# Fitting antibody loops to the helices of an RGS domain

How can an antibody cover small hydrophobic patches when charged side chains surround them? Burying carbon is generally favorable, but stripping water from a charge is costly unless a polar partner replaces it. This is the problem posed by a helical site on the RGS domain of *Xenopus laevis* regulator of G-protein signaling 1.

Target sequence: SLEKLLVSEEGQAVFRAFLKSEFSEENIEFWLACEDYKATNDSEELRCKANVIYQEFIQPNANKQINIDFSTRNSVTKDLLEPTKATFNGAQKMIFILMERDSYPRFLKSEIFFRLA

Starting antibody Fv: VH: QVQLQQSGPRLVRPSQTLSLTCAISGDSKSFSLAYWSWIRQSPSRGLEWLGRTFGLVIGSNDYAVSVKSRITVNPDTSRNQFTLQLNSVTPEDTALYYCARDKYSLGRFLAYYFDYWGQGTLVTVSS VL: QSALTQPASVSGSPGQSITISCTGTSSDVGYFDYVNWYQQHPDKAPKVLLYETSKRPSGVSSRFSGSKSGNTASLTISGLQAEDQADYHCSSDTLGFIPVFGGGTKLTVL

Backbone model:
């Protein structure tokens, strides 16, 4: 499953390489950034990481802007003023579903998946 | 264990292309499923990461912004090697060039460090 | 202009402990909050000393330890020995998983 792939060091690296070849590596990069964000306990560090994630993946003209709906983007933008560990949960779930329904089926049919065994 | 052996010309004229090769030996099965980087070192810039490729996946390369318009890294899985091509070189590209394997850690994060390095190739760019 | 700042040099006497710092900005230092350290003797390739801030690869002495507080990572070498004289480099990743290096620190053992 995609869940099992994403908790594996080799799985993360291989799947990122696959997504990079399809010009969609921002999806796994965002997903992993959110996992690290949720593991952060220091409140100043959490606020700092929230701003970095927003600038890289969410804001208008972000270098690696993720494909999420307007409602989700607005919710994250509002929450950025006082971010919590839950700030990116909706966006993260949306991107996981996007990868699971789009990229992951193609990955399972790819040569690199068969070589991963 | 993995060993990286570098080869290529040590003198390149300005405006030409710098080309280096890194051959991997030891655990050959890991070449196709790993990231491989080029890093250079100079007195003025220190260590500078240039780019990487994932052995099997074409189009998976990452490049440093400073060289992105001039660099190509090409894997060759049939020979267990990868190459650096840096176009339109200037004397500022004079440096000691290393190849290295990108080792990733902990399954929750893509955190990389370079666990095996080639021997280094000093490339001089001058007329 | 490196995203990670290290002192240019540090010195110590055999048996002492020394600390080398690596400081970045919150926007440029690797998002995943991990710093790697490399040891480089003259005319040799760098060798990884610590990864993920404080983890030692097999074969690296426990005299080498690492920590991070805020945007500053520290490498501590206890029981300083003559063979510890080398250049030390820190690195981290930007959020796009792009490695960046500090400027390096020359350690002299007196």
């Amino acid at each position: 499953s995609l869940e099992k792939l994403l908790v594996s060091e080799e799985g993360q690296a291989v799947f990122r390489a696959f997504l990079k070849s399809e010009f969609s590596e921002e999806n796994i990069e965002f997903w992993l950034a959110c996992e690290d964000y949720k593991a952060t306990n220091d409140s100043e560090e959490l606020r700092c990481k929230a701003n970095v994630i927003y600038q890289e993946f969410i804001q208008p003209n972000a270098n690696k802007q993720i494909n999420i709906d307007f409602s989700t983007r607005n919710s994250v933008t509002k929450d950025l003023l006082e971010p919590t560990k839950a700030t990116f949960n909706g966006a993260q779930k949306m991107i996981f579903i996007l990868m699971e329904r789009d990229s992951y089926p193609r990955f399972l049919k790819s040569e690199i998946f068969f070589r991963l065994a | 264990q993995v060993q990286l052996q570098q080869s290529g010309p040590r003198l390149v004229r300005p405006s030409q292309t710098l080309s280096l090769t890194c051959a991997i030996s030891g655990d050959s099965k890991s070449f196709s499923l790993a990231y491989w980087s080029w890093i250079r070192q100079s007195p003025s810039r220190g260590l500078e990461w240039l780019g990487r490729t994932f052995g099997l996946v074409i189009g998976s390369n990452d490049y440093a912004v400073s060289v992105k318009s001039r660099i190509t890294v090409n894997p060759d899985t049939s020979r267990n090697q990868f190459t650096l091509q840096l176009n339109s070189v200037t004397p500022e590209d004079t440096a000691l060039y290393y190849c290295a394997r990108d080792k990733y850690s902990l399954g929750r994060f893509l955190a990389y460090y370079f666990d095996y390095w080639g021997q280094g190739t000093l490339v001089t760019v001058s007329s | 202009q490196s995203a990670l700042t290290q002192p240019a040099s540090v010195s110590g006497s055999p048996g002492q402990s020394i600390t080398i710092s690596c400081t970045g900005t919150s926007s440029d230092v690797g998002y995943f909050d991990y710093v790697n350290w490399y040891q480089q003797h003259p005319d040799k390739a760098p060798k990884v000393l610590l990864y993920e801030t404080s983890k030692r690869p097999s074969g690296v002495s426990s005299r080498f330890s690492g920590s991070k507080s805020g945007n500053t990572a520290s490498l501590t070498i206890s029981g300083l020995q003559a063979e510890d004289q080398a250049d030390y480099h820190c690195s981290s990743d930007t959020l796009g998983f792009i490695p960046v290096f500090g400027g390096g620190t020359k350690l002299t053992v007196l």

Every structure and outcome here comes from prediction, not measurement. H: and L: mark the antibody's heavy and light chains, each numbered sequentially, and target residues have no prefix. Each mutant is built on and compared with the working design, the best so far.

## The light and heavy loops around Arg16

Q: L:Gly96 only grazes Arg16, Glu29, Glu56 and Lys64. What does L:Gly96Ser do?

A: Predicted binding is improved, and the mutation is kept. Serine hydrogen-bonds to Glu29 and, through its backbone, to Arg16. A small polar group plausibly suits these charged neighbors.

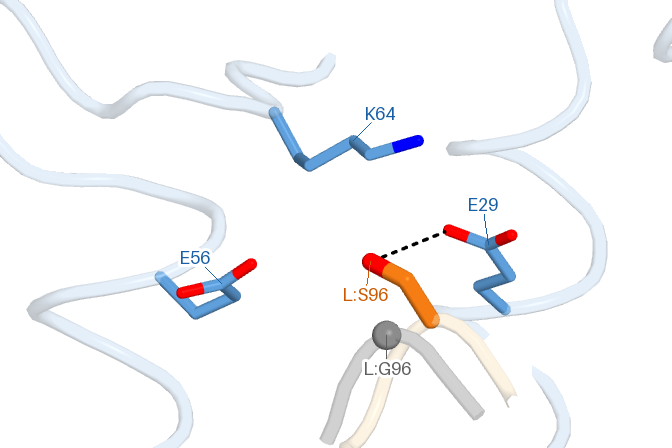
L:Gly96Ser beside Glu29, Glu56 and Lys64, with the old residue gray, the new orange and the target's blue. These views use one predicted model apiece and draw its polar contacts as dashes; only those that persist from model to model count as bonds in the text.

Q: H:Gly55 has no lasting contact, H:Ile58 brushes Ser21, and L:Ser96 bonds to Arg16 and Glu29. What follows from H:Gly55Ala, H:Ile58Ser and L:Ser96Gly?

A: Predicted binding is essentially unchanged, so the working design stays. The serine's bonds disappear, and neither heavy-chain mutation adds a contact. The contacts do not explain the tie.

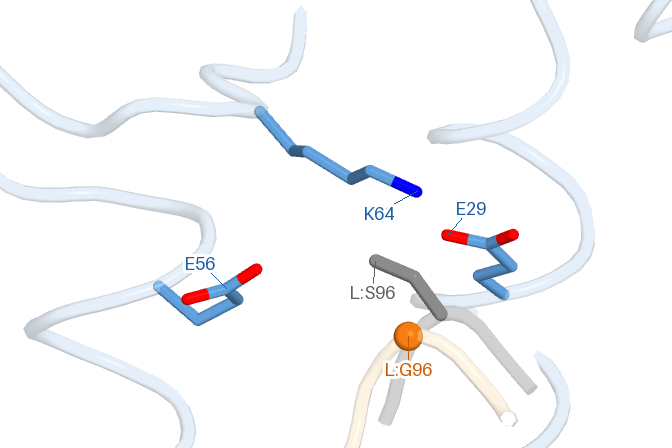
L:Ser96Gly beside Glu29, Glu56 and Lys64.

## The heavy chain along the Glu9 to Ser21 helix

Q: H:Tyr35 hydrogen-bonds to Arg16, H:Gly107 skims Glu9, and H:Leu110 lies against Gln12, Ala13 and Leu32, its backbone bonding to Gln12. What about H:Tyr35Met, H:Gly107Lys and H:Leu110Tyr?

A: This mutant underperforms badly in silico, with no reliable placement on the target. A lost hydrogen bond or crowding could be responsible, but the effects cannot be separated.

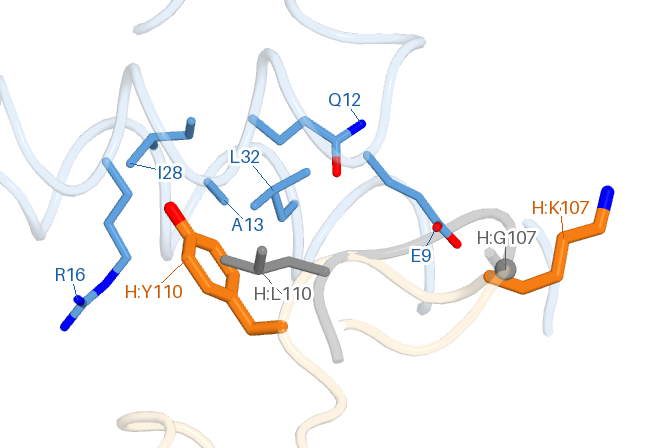
H:Leu110Tyr and H:Gly107Lys with Glu9, Gln12, Ala13, Arg16 and Leu32.

Q: H:Tyr104 rests on Glu9 and Ala13. Does removing its hydroxyl with H:Tyr104Phe matter?

A: Computed binding holds level, and tyrosine stays. Phenylalanine covers the same residues plus Gln12, suggesting that the hydroxyl is dispensable.

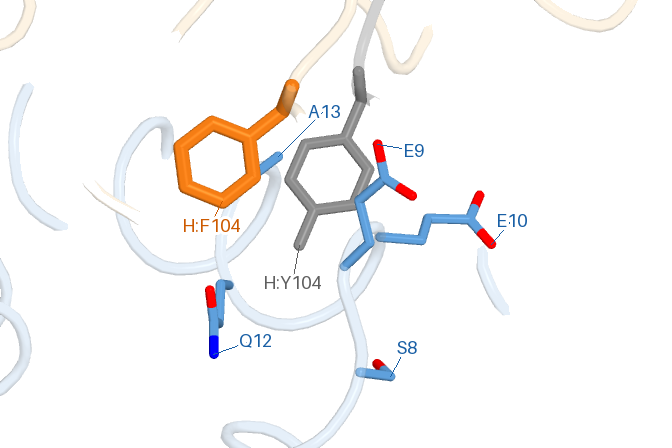
H:Tyr104Phe near Glu9, Gln12 and Ala13.

Q: And if H:Tyr104Arg replaces that ring over Glu9 and Ala13?

A: Computed binding goes down. Arginine contacts Glu9 and hydrogen-bonds to its backbone and to Gln12, but leaves Ala13, as does H:Leu110. Covering that alanine may be worth more than these polar bonds.

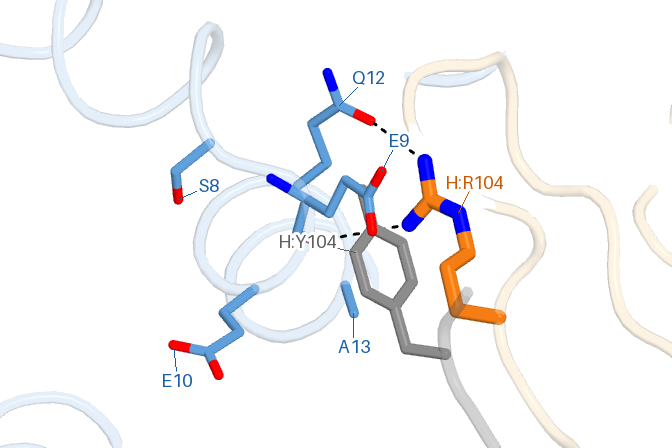
H:Tyr104Arg near Glu9, Gln12 and Ala13.

Q: H:Tyr104 covers Glu9 and Ala13, H:Phe109 meets Glu35 and Asp36, and L:Ile98 has no persistent contact. How do H:Tyr104Phe, H:Phe109Pro and L:Ile98Asn fare?

A: They come out behind in the prediction. H:Phe104 preserves the ring's contacts, while proline retains only Asp36. Since H:Tyr104Phe alone is neutral, suspicion falls on the other two.

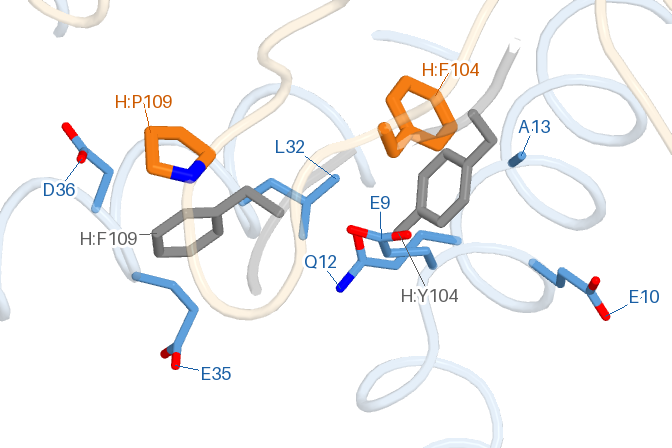
H:Tyr104Phe and H:Phe109Pro with Glu9, Ala13, Glu35 and Asp36.

Q: H:Ser60 sits against Ala17. What happens with H:Ser60Lys?

A: Predicted binding is sharply reduced, and no dependable complex emerges. Lysine may be too long for this spot, and would bring positive charge toward Lys20.

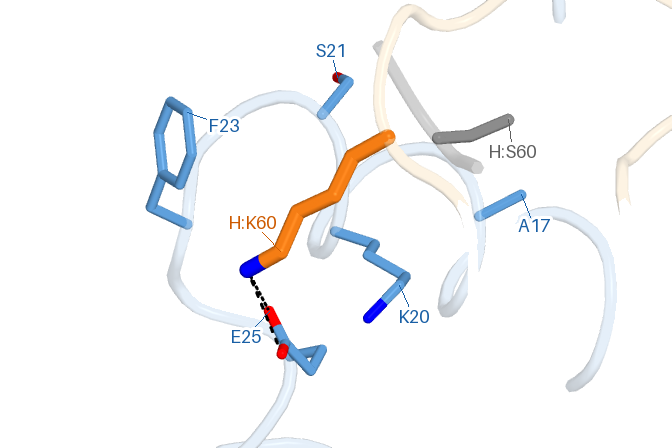
H:Ser60Lys near Ala17, Lys20 and Ser21.

## The loops around Leu32 and Asp36

Q: H:Phe109 leans on Glu35 and Asp36. What does H:Phe109Pro do alone?

A: It underperforms in silico. Proline contacts Gln12 and Leu32 instead, and L:Tyr31 loses its packing against Lys49. In this loop, the new contacts apparently fail to repay the loss of the ring.

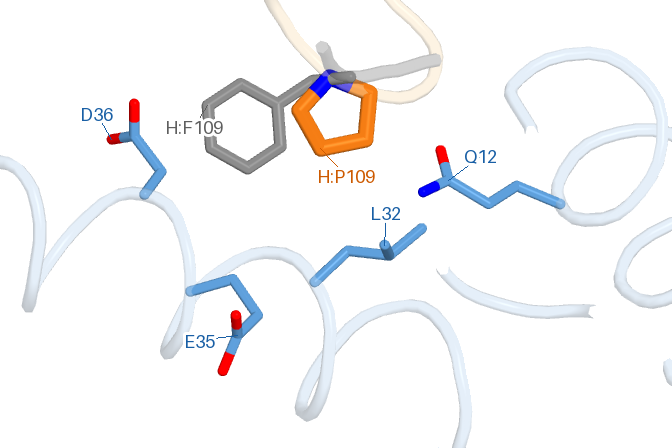
H:Phe109Pro with Gln12, Leu32, Glu35 and Asp36.

Q: L:Tyr31 lies against Lys49 and Val52. How does L:Tyr31Phe compare?

A: The prediction is about even, so tyrosine remains. Phenylalanine adds Ala33, Ile53 and a backbone bond to Lys49, while L:Leu95 loses Phe57 and L:Ser96 its Glu29 bond. Gains and losses may cancel.

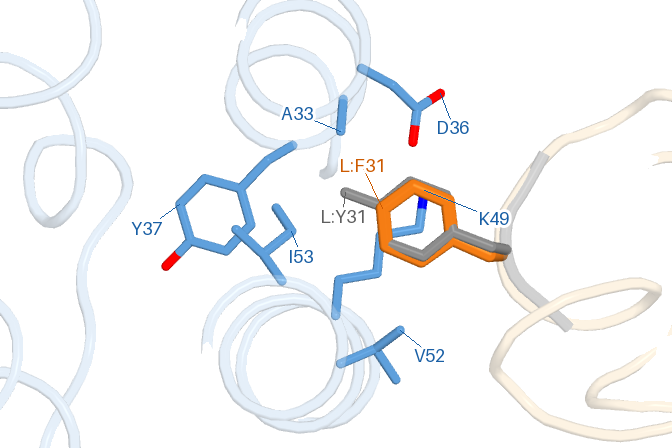
L:Tyr31Phe among Ala33, Lys49, Val52 and Ile53.

Q: H:Leu106 scarcely reaches Glu9, H:Tyr104 covers Glu9 and Ala13, and H:Phe109 meets Glu35 and Asp36. What about H:Tyr104Phe, H:Leu106Asp and H:Phe109Pro together?

A: The combination comes out ahead in the prediction, and all three enter the working design. H:Phe104 adds Glu10, proline settles on Leu32, and aspartate only skims Glu9, while L:Ser96 loses its Glu29 bond. These contacts leave the gain unexplained. Aspartate might favor a loop shape that accommodates proline, but it is never tested alone.

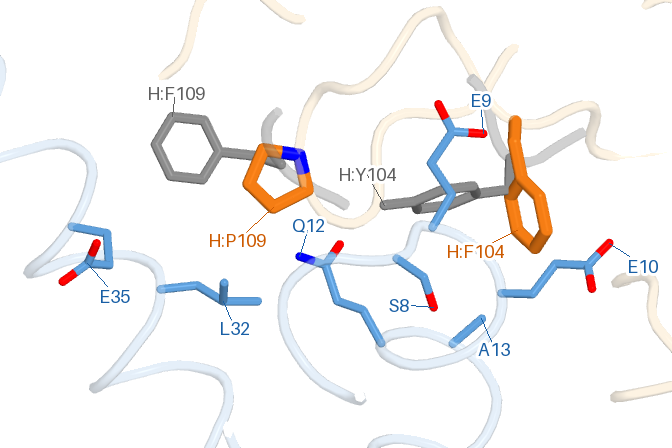
H:Tyr104Phe and H:Phe109Pro with Glu9, Glu10, Ala13 and Leu32.

## The rim and center of the interface

Q: H:Asn61 lightly touches Lys20. What does H:Asn61Trp bring?

A: Predicted binding is reduced. Tryptophan gains no contact, while H:Phe54 loses Val14 and H:Pro109 loses Leu32. Its bulk may shift how the antibody sits.

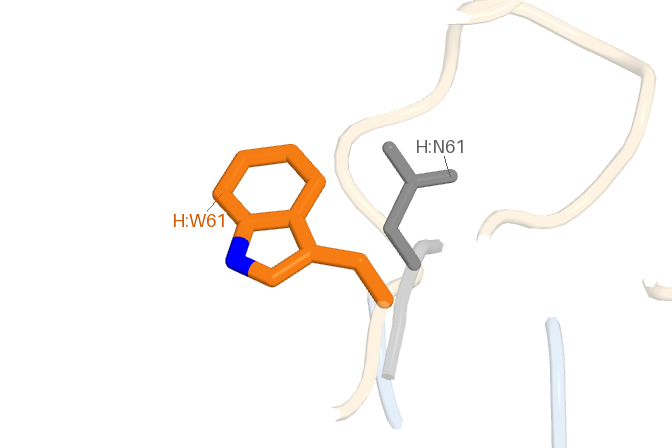
H:Asn61Trp, with no target residue near enough to draw.

Q: L:Tyr31 now spans Ala33, Asp36, Lys49, Val52 and Ile53, hydrogen-bonding with Ala33 and Lys49. L:Phe32 meets Asp36, and the L:Ser96 backbone bonds to Arg16. How do L:Tyr31Ile, L:Phe32Arg and L:Ser96Arg fare?

A: The mutant probably underperforms in silico and is set aside. L:Arg96 forms salt bridges with Glu25, Glu29 and Glu56 but approaches the positive Lys64. Isoleucine keeps only Lys49 and Val52, and L:Arg32 hardly reaches Asp36. Lost aromatic packing may outweigh the new charge pairs.

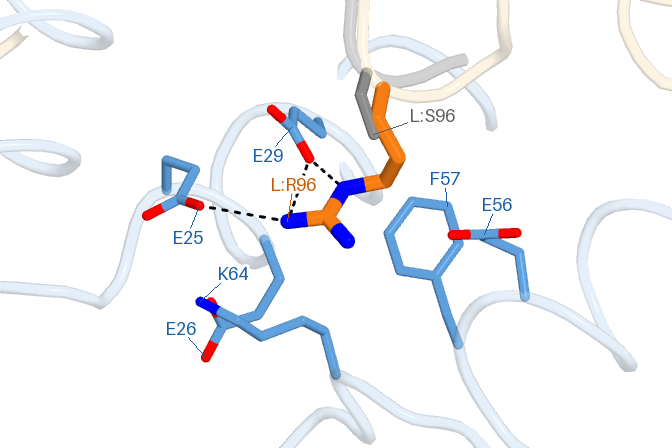
L:Ser96Arg among Glu25, Glu29, Glu56 and Lys64.

Q: H:Arg52 sits near the like charge of Arg16, H:Leu110 covers Gln12, Ala13, Arg16 and Leu32, and L:Tyr31 holds the patch around Ala33 and Val52. What follows from H:Arg52Tyr, H:Leu110Asn and L:Tyr31Gln?

A: Computed binding goes down steeply, leaving no trustworthy pose. Replacing well-packed side chains with polar amides could overwhelm any relief of repulsion, though no single mutation can be blamed.

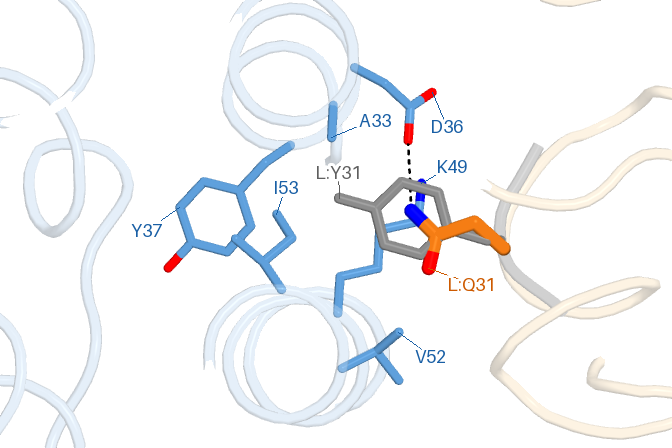
L:Tyr31Gln with Ala33, Asp36, Lys49, Val52 and Ile53.

Q: L:Leu95 nestles against Val52, Glu56 and Phe57. Does moving its branch point with L:Leu95Ile matter?

A: The mutant outperforms the working design in silico and replaces it. Isoleucine keeps those contacts and adds Ala33 and Ile53, probably filling this hydrophobic patch more closely. Next door, L:Ser96 trades its Arg16 bond for one to Glu56.

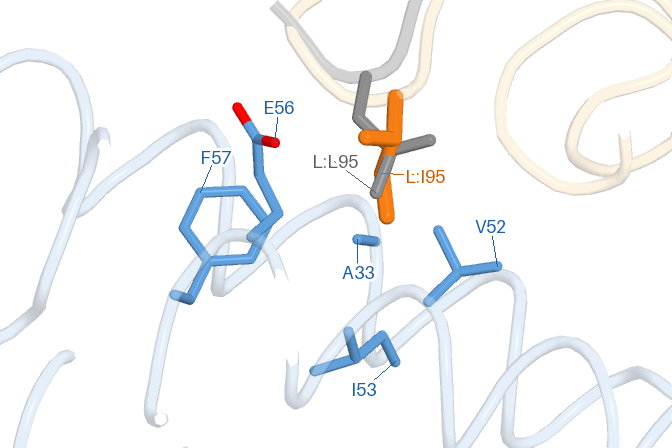
L:Leu95Ile against Ala33, Val52, Ile53, Glu56 and Phe57.

Q: H:Pro109 rests on Leu32. What does H:Pro109Ser do?

A: It comes out far behind in the prediction. Serine merely grazes Gln12 and Leu32, and H:Tyr35 loses its Arg16 bond. This version of the loop may depend on proline's rigidity and nonpolar ring.

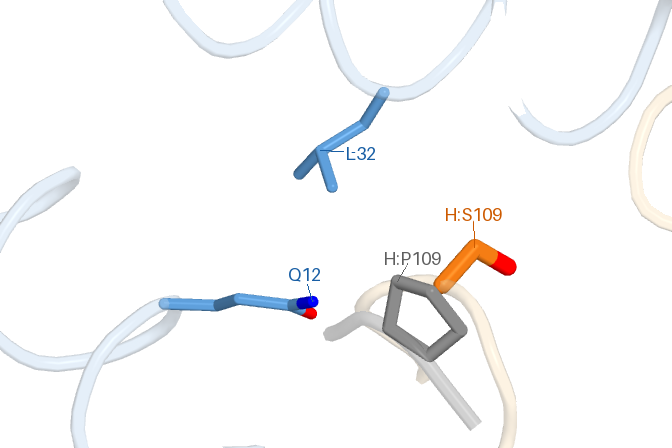
H:Pro109Ser beside Gln12 and Leu32.

Q: L:Ser27 just brushes Val52. What comes of L:Ser27Met?

A: Predicted binding is about the same, and serine stays. Methionine lies against Val52 and Glu56, but ordering a flexible side chain may cost what those contacts earn.

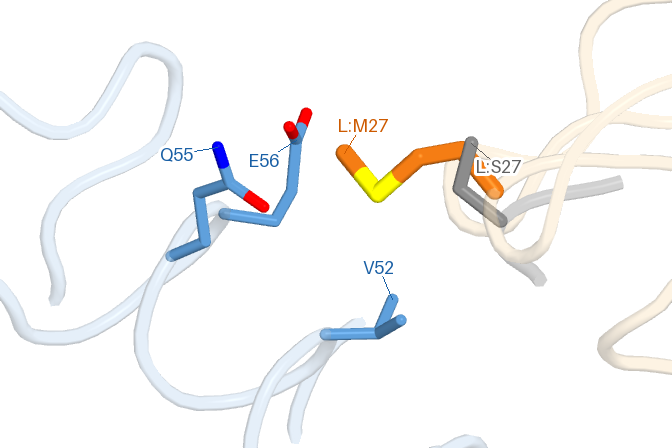
L:Ser27Met near Val52, Gln55 and Glu56.

## The whole interface

The best design overall carries H:Tyr104Phe, H:Leu106Asp, H:Phe109Pro, L:Leu95Ile and L:Gly96Ser. It far outperforms the start in silico, with a confidently modelled interface.

Final sequence: VH: QVQLQQSGPRLVRPSQTLSLTCAISGDSKSFSLAYWSWIRQSPSRGLEWLGRTFGLVIGSNDYAVSVKSRITVNPDTSRNQFTLQLNSVTPEDTALYYCARDKFSDGRPLAYYFDYWGQGTLVTVSS VL: QSALTQPASVSGSPGQSITISCTGTSSDVGYFDYVNWYQQHPDKAPKVLLYETSKRPSGVSSRFSGSKSGNTASLTISGLQAEDQADYHCSSDTISFIPVFGGGTKLTVL

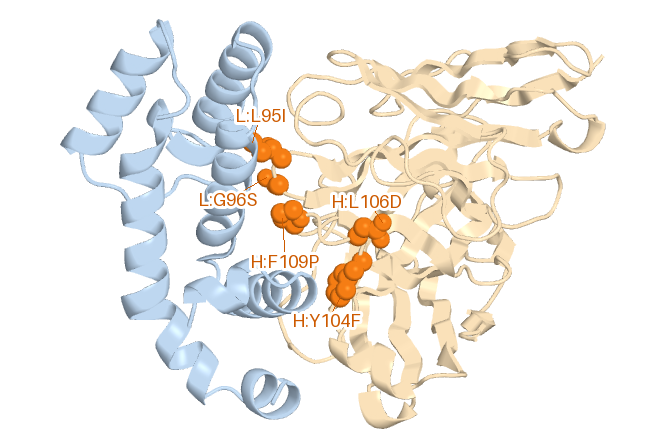
The final complex, with the target pale blue, the antibody pale orange and the mutated side chains as orange spheres.

The predictions favor close nonpolar cover of the target's helices. On the light chain, that means L:Ile95 and an aromatic ring at L:31, over Ala33, Val52 and Ile53. On the heavy chain, it means a ring at H:104 and the retained H:Leu110 around Ala13. H:Pro109 on Leu32 is favored only alongside H:Phe104 and H:Asp106. H:Phe54, H:Leu56 and H:Val57 gather around Ile112, although none is varied.

Polar residues serve the surrounding charges in the model: H:Tyr35 bonds to Arg16, H:Asp62 pairs with Arg16 and Lys20, and the small L:Ser96 reaches Glu56.

The predictions disfavor lysine at H:60, tryptophan at H:61, arginine at H:104 and serine at H:109. More broadly, they caution against trading established packing for extra hydrogen bonds or salt bridges, even on a surface this charged.